# Designing a nanobody against a 2Fe-2S cluster binding protein

The target is a 2Fe-2S iron-sulfur cluster binding domain-containing protein from a Bdellovibrionales bacterium, or possibly one domain of it. The site is mostly loops, with a few helix and strand residues, and includes the acidic tail of the chain shown.

Target sequence: MRDKVWVGEATGEKQDCETLTAVINGEKTSIPYDGKSSVLEAFISKGVDAPYSCQSGSCMACLGKVTQGKVYMDELYILSEDNVKAGECLTCQSFPAAKEVVINYDEV

Starting nanobody: QVQLQESGGGLVQAGGSLRLSCAASGNTSSINIYGWYRQAPGKEREFVAAISRRGTTYYADSVKGRFTISRDNAKNTVYLQMNSLKPEDTAVYYCASLHEMYWGQGTQVTVSS

Folding the sequences together gives this model.
Amino acid sequence: MRDKVWVGEATGEKQDCETLTAVINGEKTSIPYDGKSSVLEAFISKGVDAPYSCQSGSCMACLGKVTQGKVYMDELYILSEDNVKAGECLTCQSFPAAKEVVINYDEV
Amino acid sequence: QVQLQESGGGLVQAGGSLRLSCAASGNTSSINIYGWYRQAPGKEREFVAAISRRGTTYYADSVKGRFTISRDNAKNTVYLQMNSLKPEDTAVYYCASLHEMYWGQGTQVTVSS
Repeated sequence: MRDKVWVGEATGEKQDCETLTAVINGEKTSIPYDGKSSVLEAFISKGVDAPYSCQSGSCMACLGKVTQGKVYMDELYILSEDNVKAGECLTCQSFPAAKEVVINYDEV
Repeated sequence: QVQLQESGGGLVQAGGSLRLSCAASGNTSSINIYGWYRQAPGKEREFVAAISRRGTTYYADSVKGRFTISRDNAKNTVYLQMNSLKPEDTAVYYCASLHEMYWGQGTQVTVSS
């Protein structure tokens, strides 16, 4: 059984996400989260102009930094453990796991 | 708009080194992450390395320990130092801005056995 890769705040219990927020070029956009979508899929579904390309974890186009809450990925993909320690995730492969999750695309 | 121009490609023997450069011009202040990708004939374009404005680096497993990415923010230029080159590194190398996905024209790197 492979463990998940957790990214973001170490404190707090895993919780169902209610609000997912993107910070892109200094602009915050919050959307309700009520599914099992990846962070990227959730943003795209609500019209947030979040960056991506491959959607497979094999490029860096969807890279973001978790600045509030936490997410998980099934594996590291092309990230190092140090990248994850700094709060970085591939949003196309990430799932939110706190009531409020903020992804900052400017702070990576 | 941003324009990206690669240079420094060429023919080199296996075990050799090359240094690629990517000069960025235009509205470069909004670009946080620059990256290098490569595409060999008949293959999909693949990620090689990236560097953020803050200096954080990212590498594909296939190039770790052999390639080093760096940037000079004053010159708006990104570099890829490629050491211990192998024939499988042969490809057209592209510079890109990651989130925006602007691409350069590419520079050919050919590694002979």

Numbering runs sequentially along each chain rather than by an antibody scheme. All structures and outcomes here are computed, and none has been checked by experiment. Each round edits the parent, the best design so far, within its binding loops, CDR1 to CDR3.

## Round 1

Problem: What happens with three new aromatics, T56->Y in CDR2 and L98->W and H99->F in CDR3?

Solution: The variant ranks lower and is dropped. In the parent, L98 rests against target M60, while H99 touches target P51 and Y105 and hydrogen-bonds to the target's L63 backbone. Phenylalanine's side chain cannot make that bond, but without a reliable pose the cause stays open.

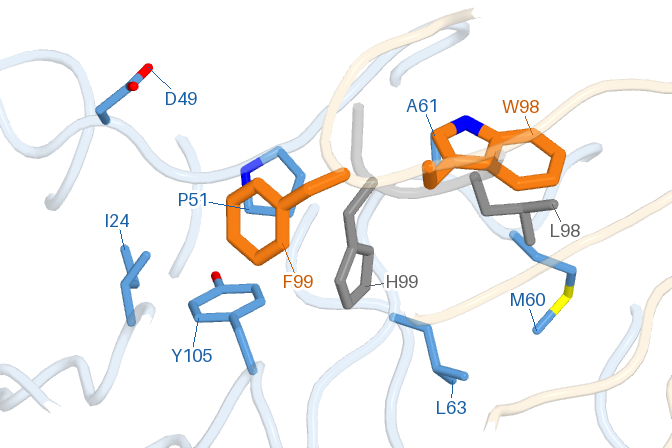
H99->F and L98->W near target P51, M60, L63 and Y105, with old side chains gray, new ones orange and target residues blue. Only one of the repeated predictions is pictured each time, with dashes for its possible hydrogen bonds; the text counts only contacts that most of the models share.

## Round 2

Problem: How does the binder fare with two polar residues made hydrophobic, N32->L in CDR1 and T56->I?

Solution: It underperforms badly in silico, so the parent stays. Binder N32 hydrogen-bonds to the backbone of target D106 and V108, which leucine's side chain cannot do, and binder T56 only grazes target N83 and E88. The new contacts cannot be placed with confidence.

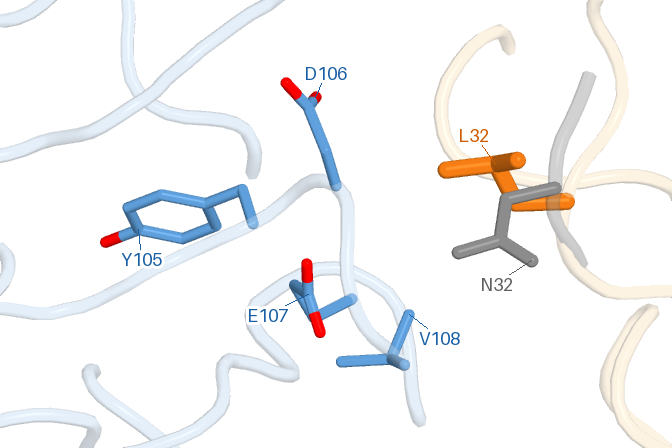
N32->L beside target Y105, D106, E107 and V108.

## Round 3

Problem: What follows from I33->L in CDR1 together with H99->R?

Solution: Predicted binding is essentially unchanged, and the parent is retained. Binder residue 33 shifts its contact from target V108 to target L63. The longer R99 hydrogen-bonds to the target backbone at A61 and Y105 as well as L63, yet these added bonds bring no net gain here.

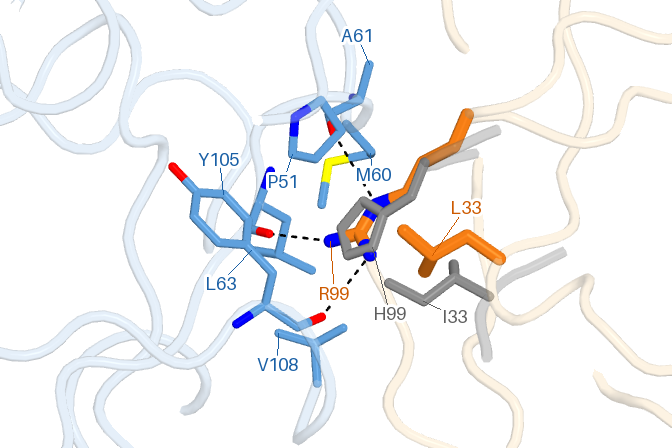
H99->R and I33->L with target P51, A61, L63, Y105 and V108.

## Round 4

Problem: What if H99->R is paired with I33->V?

Solution: This pair is inferior by the score and is set aside. Valine shortens the binder side chain that lies against target V108 while keeping its branch next to the backbone. No dependable pose shows what either new residue does.

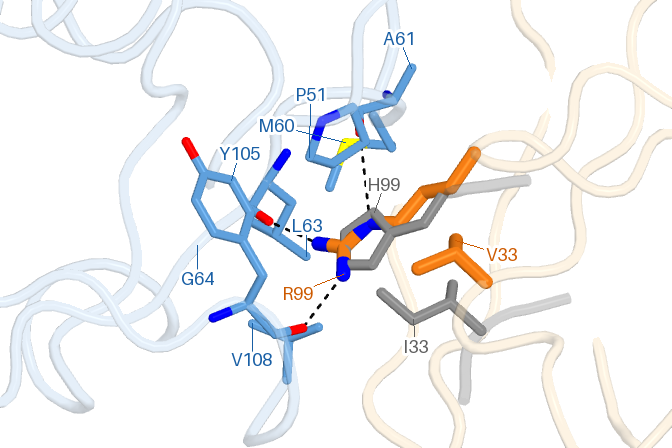
H99->R and I33->V with target P51, L63, Y105 and V108.

## Round 5

Problem: What if H99->R is paired with I33->G?

Solution: The design ranks higher and becomes the parent. R99 bonds to the backbone of target A61, L63 and Y105, and binder E100 gains a hydrogen bond to target S53. G33 has no steady contact, and binder N32 loses its bond to target V108.

The variants of rounds 3 to 5 differ only at position 33, so alongside R99 the order is glycine, leucine, valine. Plausibly, room or flexibility here matters more than contact, and a branch next to the backbone fits least well.

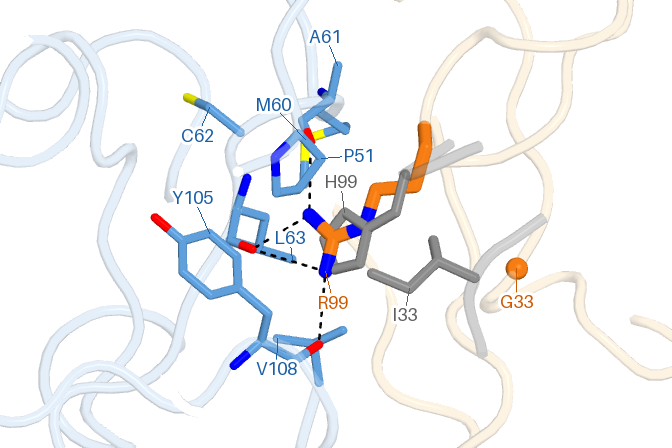
H99->R and I33->G with target P51, A61, L63, Y105 and V108.

## Round 6

Problem: Where do Y58->R in CDR2 and R99->K leave the design?

Solution: They leave it ranked far lower, and neither is kept. The parent's Y58 lies across target M60, L63, L79 and N83 and hydrogen-bonds to target E88. A charge may suit that partly hydrophobic patch poorly, and lysine offers fewer hydrogen-bond donors than arginine, though no trustworthy pose confirms either idea.

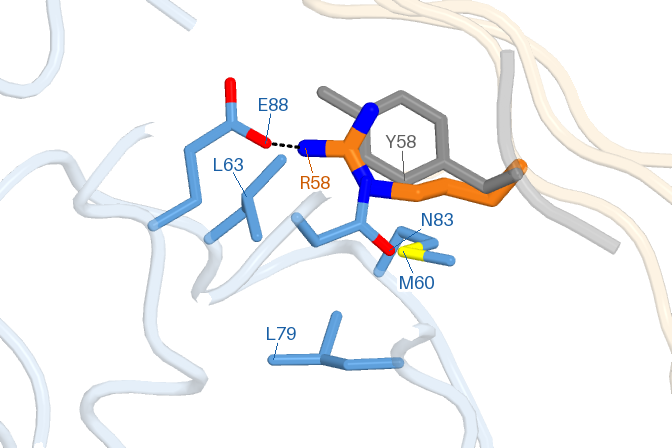
Y58->R among target M60, L63, L79, N83 and E88.

## Round 7

Problem: What is the effect of G33->V with R53->K in CDR2?

Solution: Predicted binding is sharply reduced, and the parent stands. Neither original residue holds a steady contact and the variant's pose is uncertain, so contacts do not explain the drop. It fits valine's weak showing in round 4, although K53 may contribute.

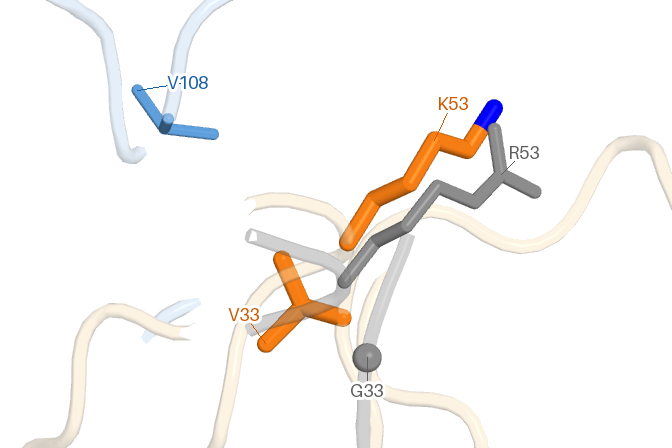
R53->K and G33->V shown with target V108.

## Round 8

Problem: How do A50->G and Y58->R in CDR2 combine with E100->P in CDR3?

Solution: The trio is far inferior by the score and is discarded. Binder A50 and Y58 both touch target M60, while E100 bonds to target S53 and leans on target C59 and A61. All of these contacts are at risk, and proline may also distort CDR3, but no convincing pose emerges.

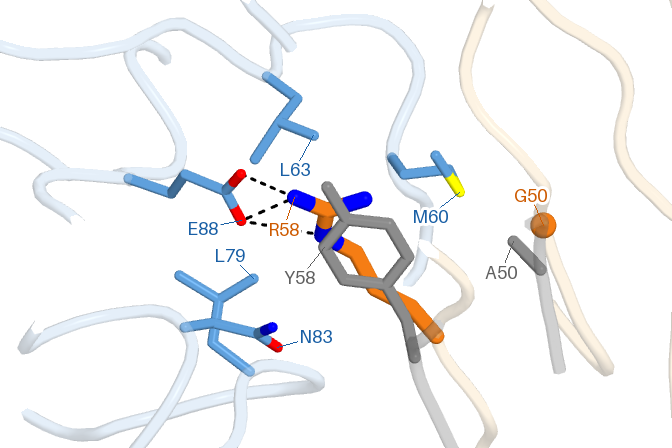
Y58->R and A50->G near target M60, L63, N83 and E88.

## Round 9

Problem: What comes of two leucines, N32->L in CDR1 and T57->L in CDR2?

Solution: The variant outperforms the parent in silico, and both edits carry forward. N32 has no steady partner by now, whereas L32 settles against target V108, a natural hydrophobic match. Binder residue 57 only brushes target N83 before and after. Unlike in round 2, replacing N32 sacrifices no steady hydrogen bonds, which may explain the contrast, though the accompanying edit also differs.

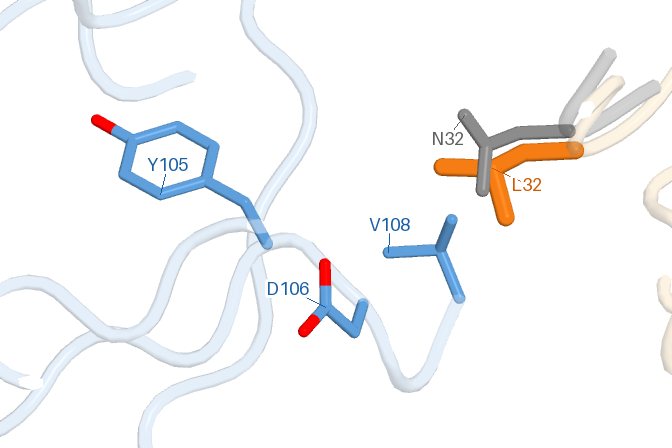
N32->L beside target Y105, D106 and V108.

## Round 10

Problem: How does the design respond to S52->Q and L57->I, both in CDR2?

Solution: It ranks much lower, leaving the parent in place. Q52 presses against target V108, which serine only skims, and binder L32 loses its own contact there. I57 remains at the fringe of target N83. The longer glutamine may be displacing L32 from the target's tail.

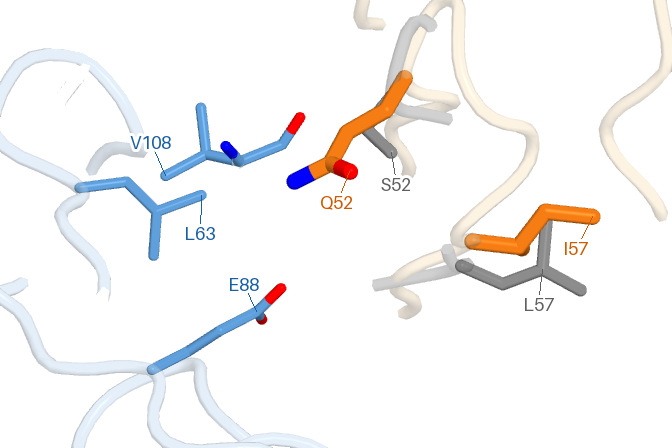
S52->Q and L57->I with target L63, E88 and V108.

## Round 11

Problem: What do larger side chains do, with L32->Y in CDR1 and Y59->W in CDR2?

Solution: They greatly reduce predicted binding and are rejected. Y32 trades leucine's packing against target V108 for glancing contact with target N25, Y105 and D106. Binder residue 59 hardly reaches target I78 either way.

Farther off, binder Y37 loses its bond to the target's M60 backbone, and E100 lets go of target S53 and A61, while binder M101 gains contact with that serine. This suggests a shift across the interface.

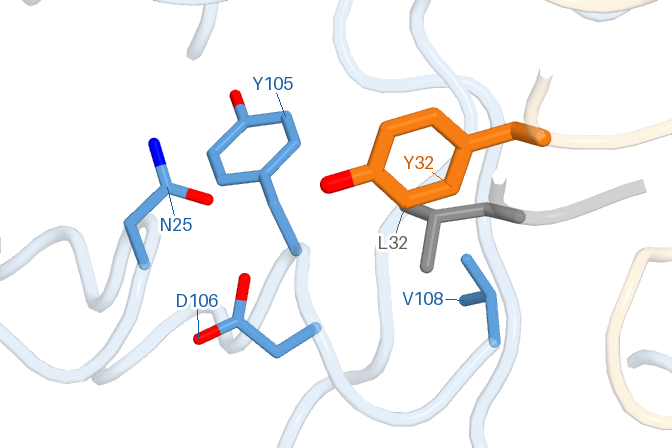
L32->Y near target N25, Y105, D106 and V108.

## Round 12

Problem: What results from two conservative CDR3 edits, R99->K and E100->Q?

Solution: The design underperforms heavily in silico and is not kept. K99 retains the backbone bond to target L63 but loses those to target A61 and Y105. Q100 still touches target C59 but no longer target S53 or A61. Arginine's broad guanidinium group can bridge several backbone carbonyls, which lysine's single amine probably cannot match here, although the two edits are not separated.

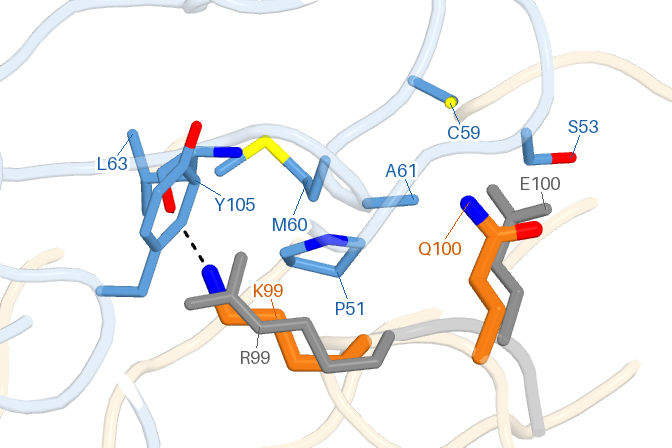
R99->K and E100->Q with target S53, C59, A61, L63 and Y105.

## Round 13

Problem: How does R54->K in CDR2 fare alongside L98->G?

Solution: By the score it is far inferior, so the parent remains. K54 touches target E107 and V108 as arginine does, but G98 scarcely reaches target M60. Binder Y37, F47 and Y58 lose their contacts with that methionine too, suggesting that L98 helps seat it in a hydrophobic cradle.

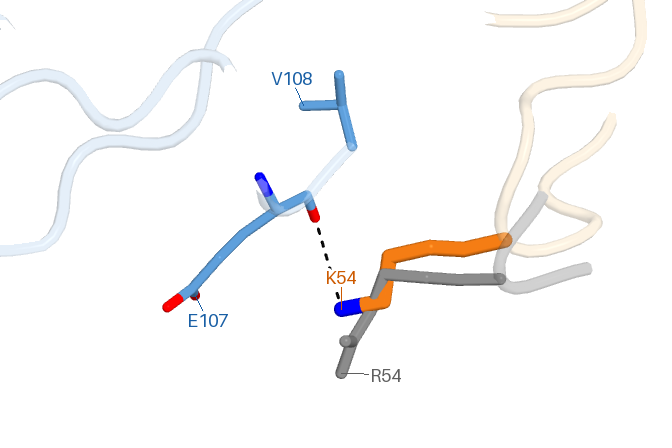
R54->K beside target E107 and V108.

## Round 14

Problem: What happens when CDR2 takes two rings, S52->F and T56->H?

Solution: Predicted binding is much reduced, and both edits are dropped. The parent's S52 lightly touches target V108, as its T56 does target N83 and E88. The variant has no reliable pose, but crowding at position 52 would agree with round 10.

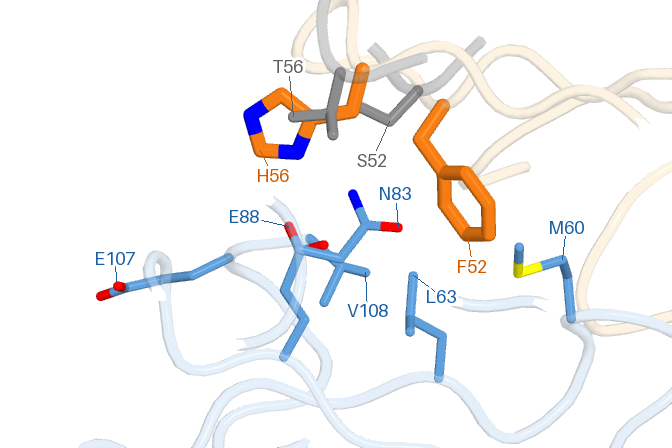
S52->F and T56->H with target N83, E88 and V108.

## Round 15

Problem: Where does the design land with A50->L and R53->P in CDR2?

Solution: It ranks far below the parent and goes no further. A50 now only grazes target M60, and R53 skims target D106 and V108, so these contacts explain little. Leucine may crowd the methionine or proline may bend the loop, but the pose is too uncertain to tell.

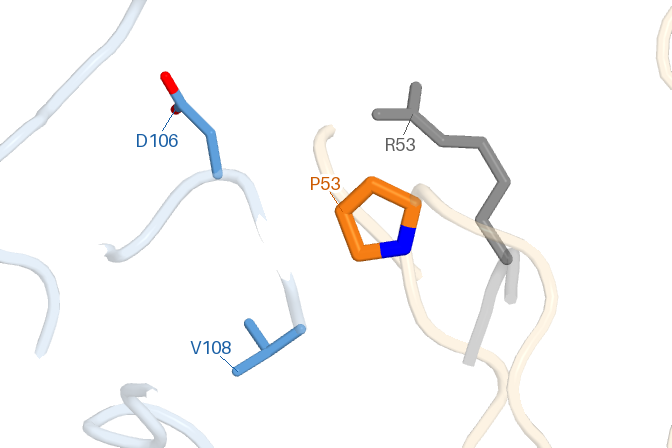
R53->P near target D106 and V108.

## Round 16

Problem: What is the combined effect of T56->I, Y58->N and E100->Q?

Solution: Predicted binding is improved, making this the new parent. I56 packs against the target helix at D82 and N83, where threonine makes only light contact. N58 gives up tyrosine's broad packing and its bond to target E88, but still touches target M60 and hydrogen-bonds to target N83 and the I78 backbone. Q100 keeps target S53 and A61, while binder Y37 loses its bond to target M60.

Well-placed polar bonds may compensate for the lost ring, though no edit can be credited alone. Q100's presence here also points toward K99 as the likelier liability in round 12.

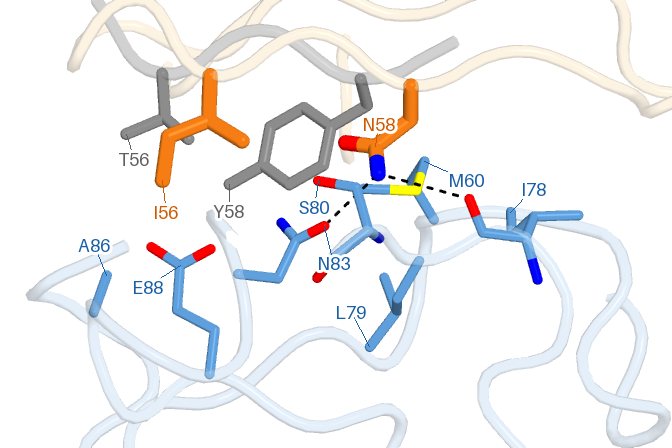
Y58->N and T56->I among target M60, I78, N83 and E88.

## Round 17

Problem: How do the like-for-like edits R54->K and I56->L play out?

Solution: The variant underperforms in silico, and the parent holds. K54 keeps the backbone bond to target E107, but its salt bridge moves from that residue to target E88, and it sits near the positive target K65. L56 merely brushes the helix that isoleucine packs against, and binder Y37 loses target C59. Charge repulsion and looser packing may both contribute.

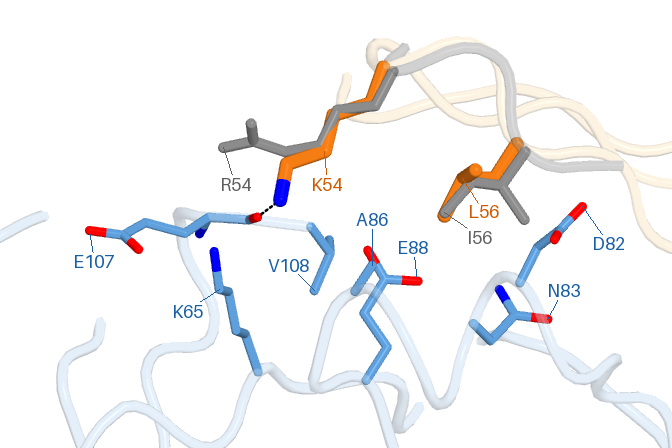
R54->K and I56->L with target K65, D82, N83, E88 and E107.

## Round 18

Problem: What do smaller CDR3 residues, L98->T and R99->G, bring?

Solution: They bring a much lower rank and are not adopted. Threonine offers target M60 less hydrophobic surface, and glycine has no side chain to reach the backbone of target A61, L63 and Y105. These losses are inferred from the parent, since the variant cannot be placed reliably.

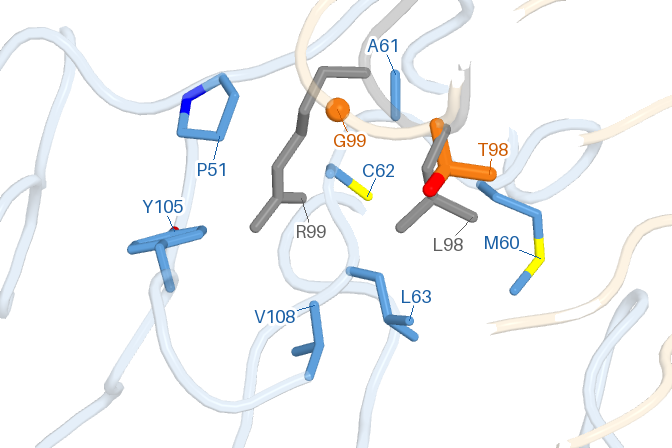
R99->G and L98->T, overlaid on the parent's pose, with target M60, A61, L63 and Y105.

## Round 19

Problem: What follows when R54->N and N58->D shift the charge of CDR2?

Solution: The result is markedly inferior by the score, and the parent is kept. N54 cannot form arginine's salt bridge with target E107, and D58 lacks the amide donor that probably bonds to the target's I78 backbone. A more negative loop may also be repelled by this acidic surface, though no firm pose shows it.

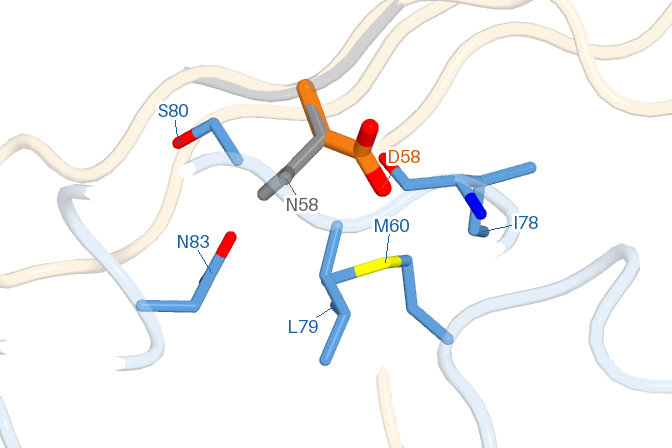
N58->D, overlaid on the parent's pose, with target M60, I78 and N83.

## The final design

The best design is that of round 16, carrying N32->L, I33->G, T56->I, T57->L, Y58->N, H99->R and E100->Q. It ranks far higher than the start, and its interface is predicted with confidence.

Final sequence: QVQLQESGGGLVQAGGSLRLSCAASGNTSSILGYGWYRQAPGKEREFVAAISRRGILNYADSVKGRFTISRDNAKNTVYLQMNSLKPEDTAVYYCASLRQMYWGQGTQVTVSS

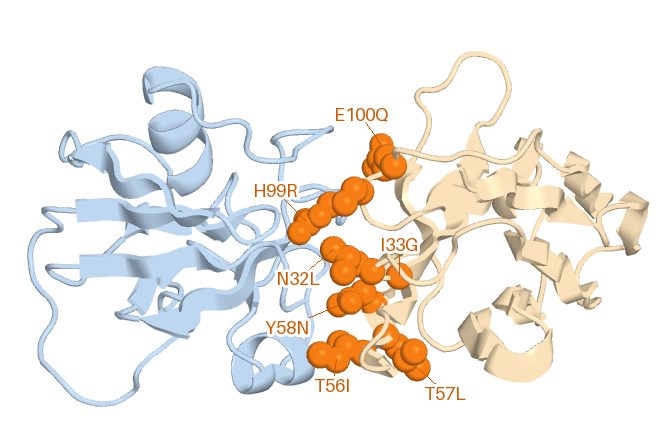
The whole final complex, with the target pale blue, the binder pale orange and side chains that differ from the start as orange spheres.

## What this target wants

The predictions favor a hydrophobic cradle for target M60, built from binder L98 and framework F47, with framework Y37 against target C59. Beside it they favor arginine at binder position 99 to bridge the backbone of target A61, L63 and Y105, and glutamine or glutamate at 100 to bond with target S53.

At the target's tail, the preferred binder residues are leucine at 32 against target V108 and arginine at 54 paired with target E107, with glycine at 33. Near the target helix, isoleucine at 56 and asparagine at 58 are favored as a combination.

Designs rank lower when they include valine at 33, bulk at 52, a charge at 58, smaller residues at 98, lysine in place of the interface arginines, or proline at 53 or 100. Most of these warnings come from grouped edits, and context matters: N32->L and T56->I rank far lower together on the starting nanobody, yet both belong to the design the predictions favor most.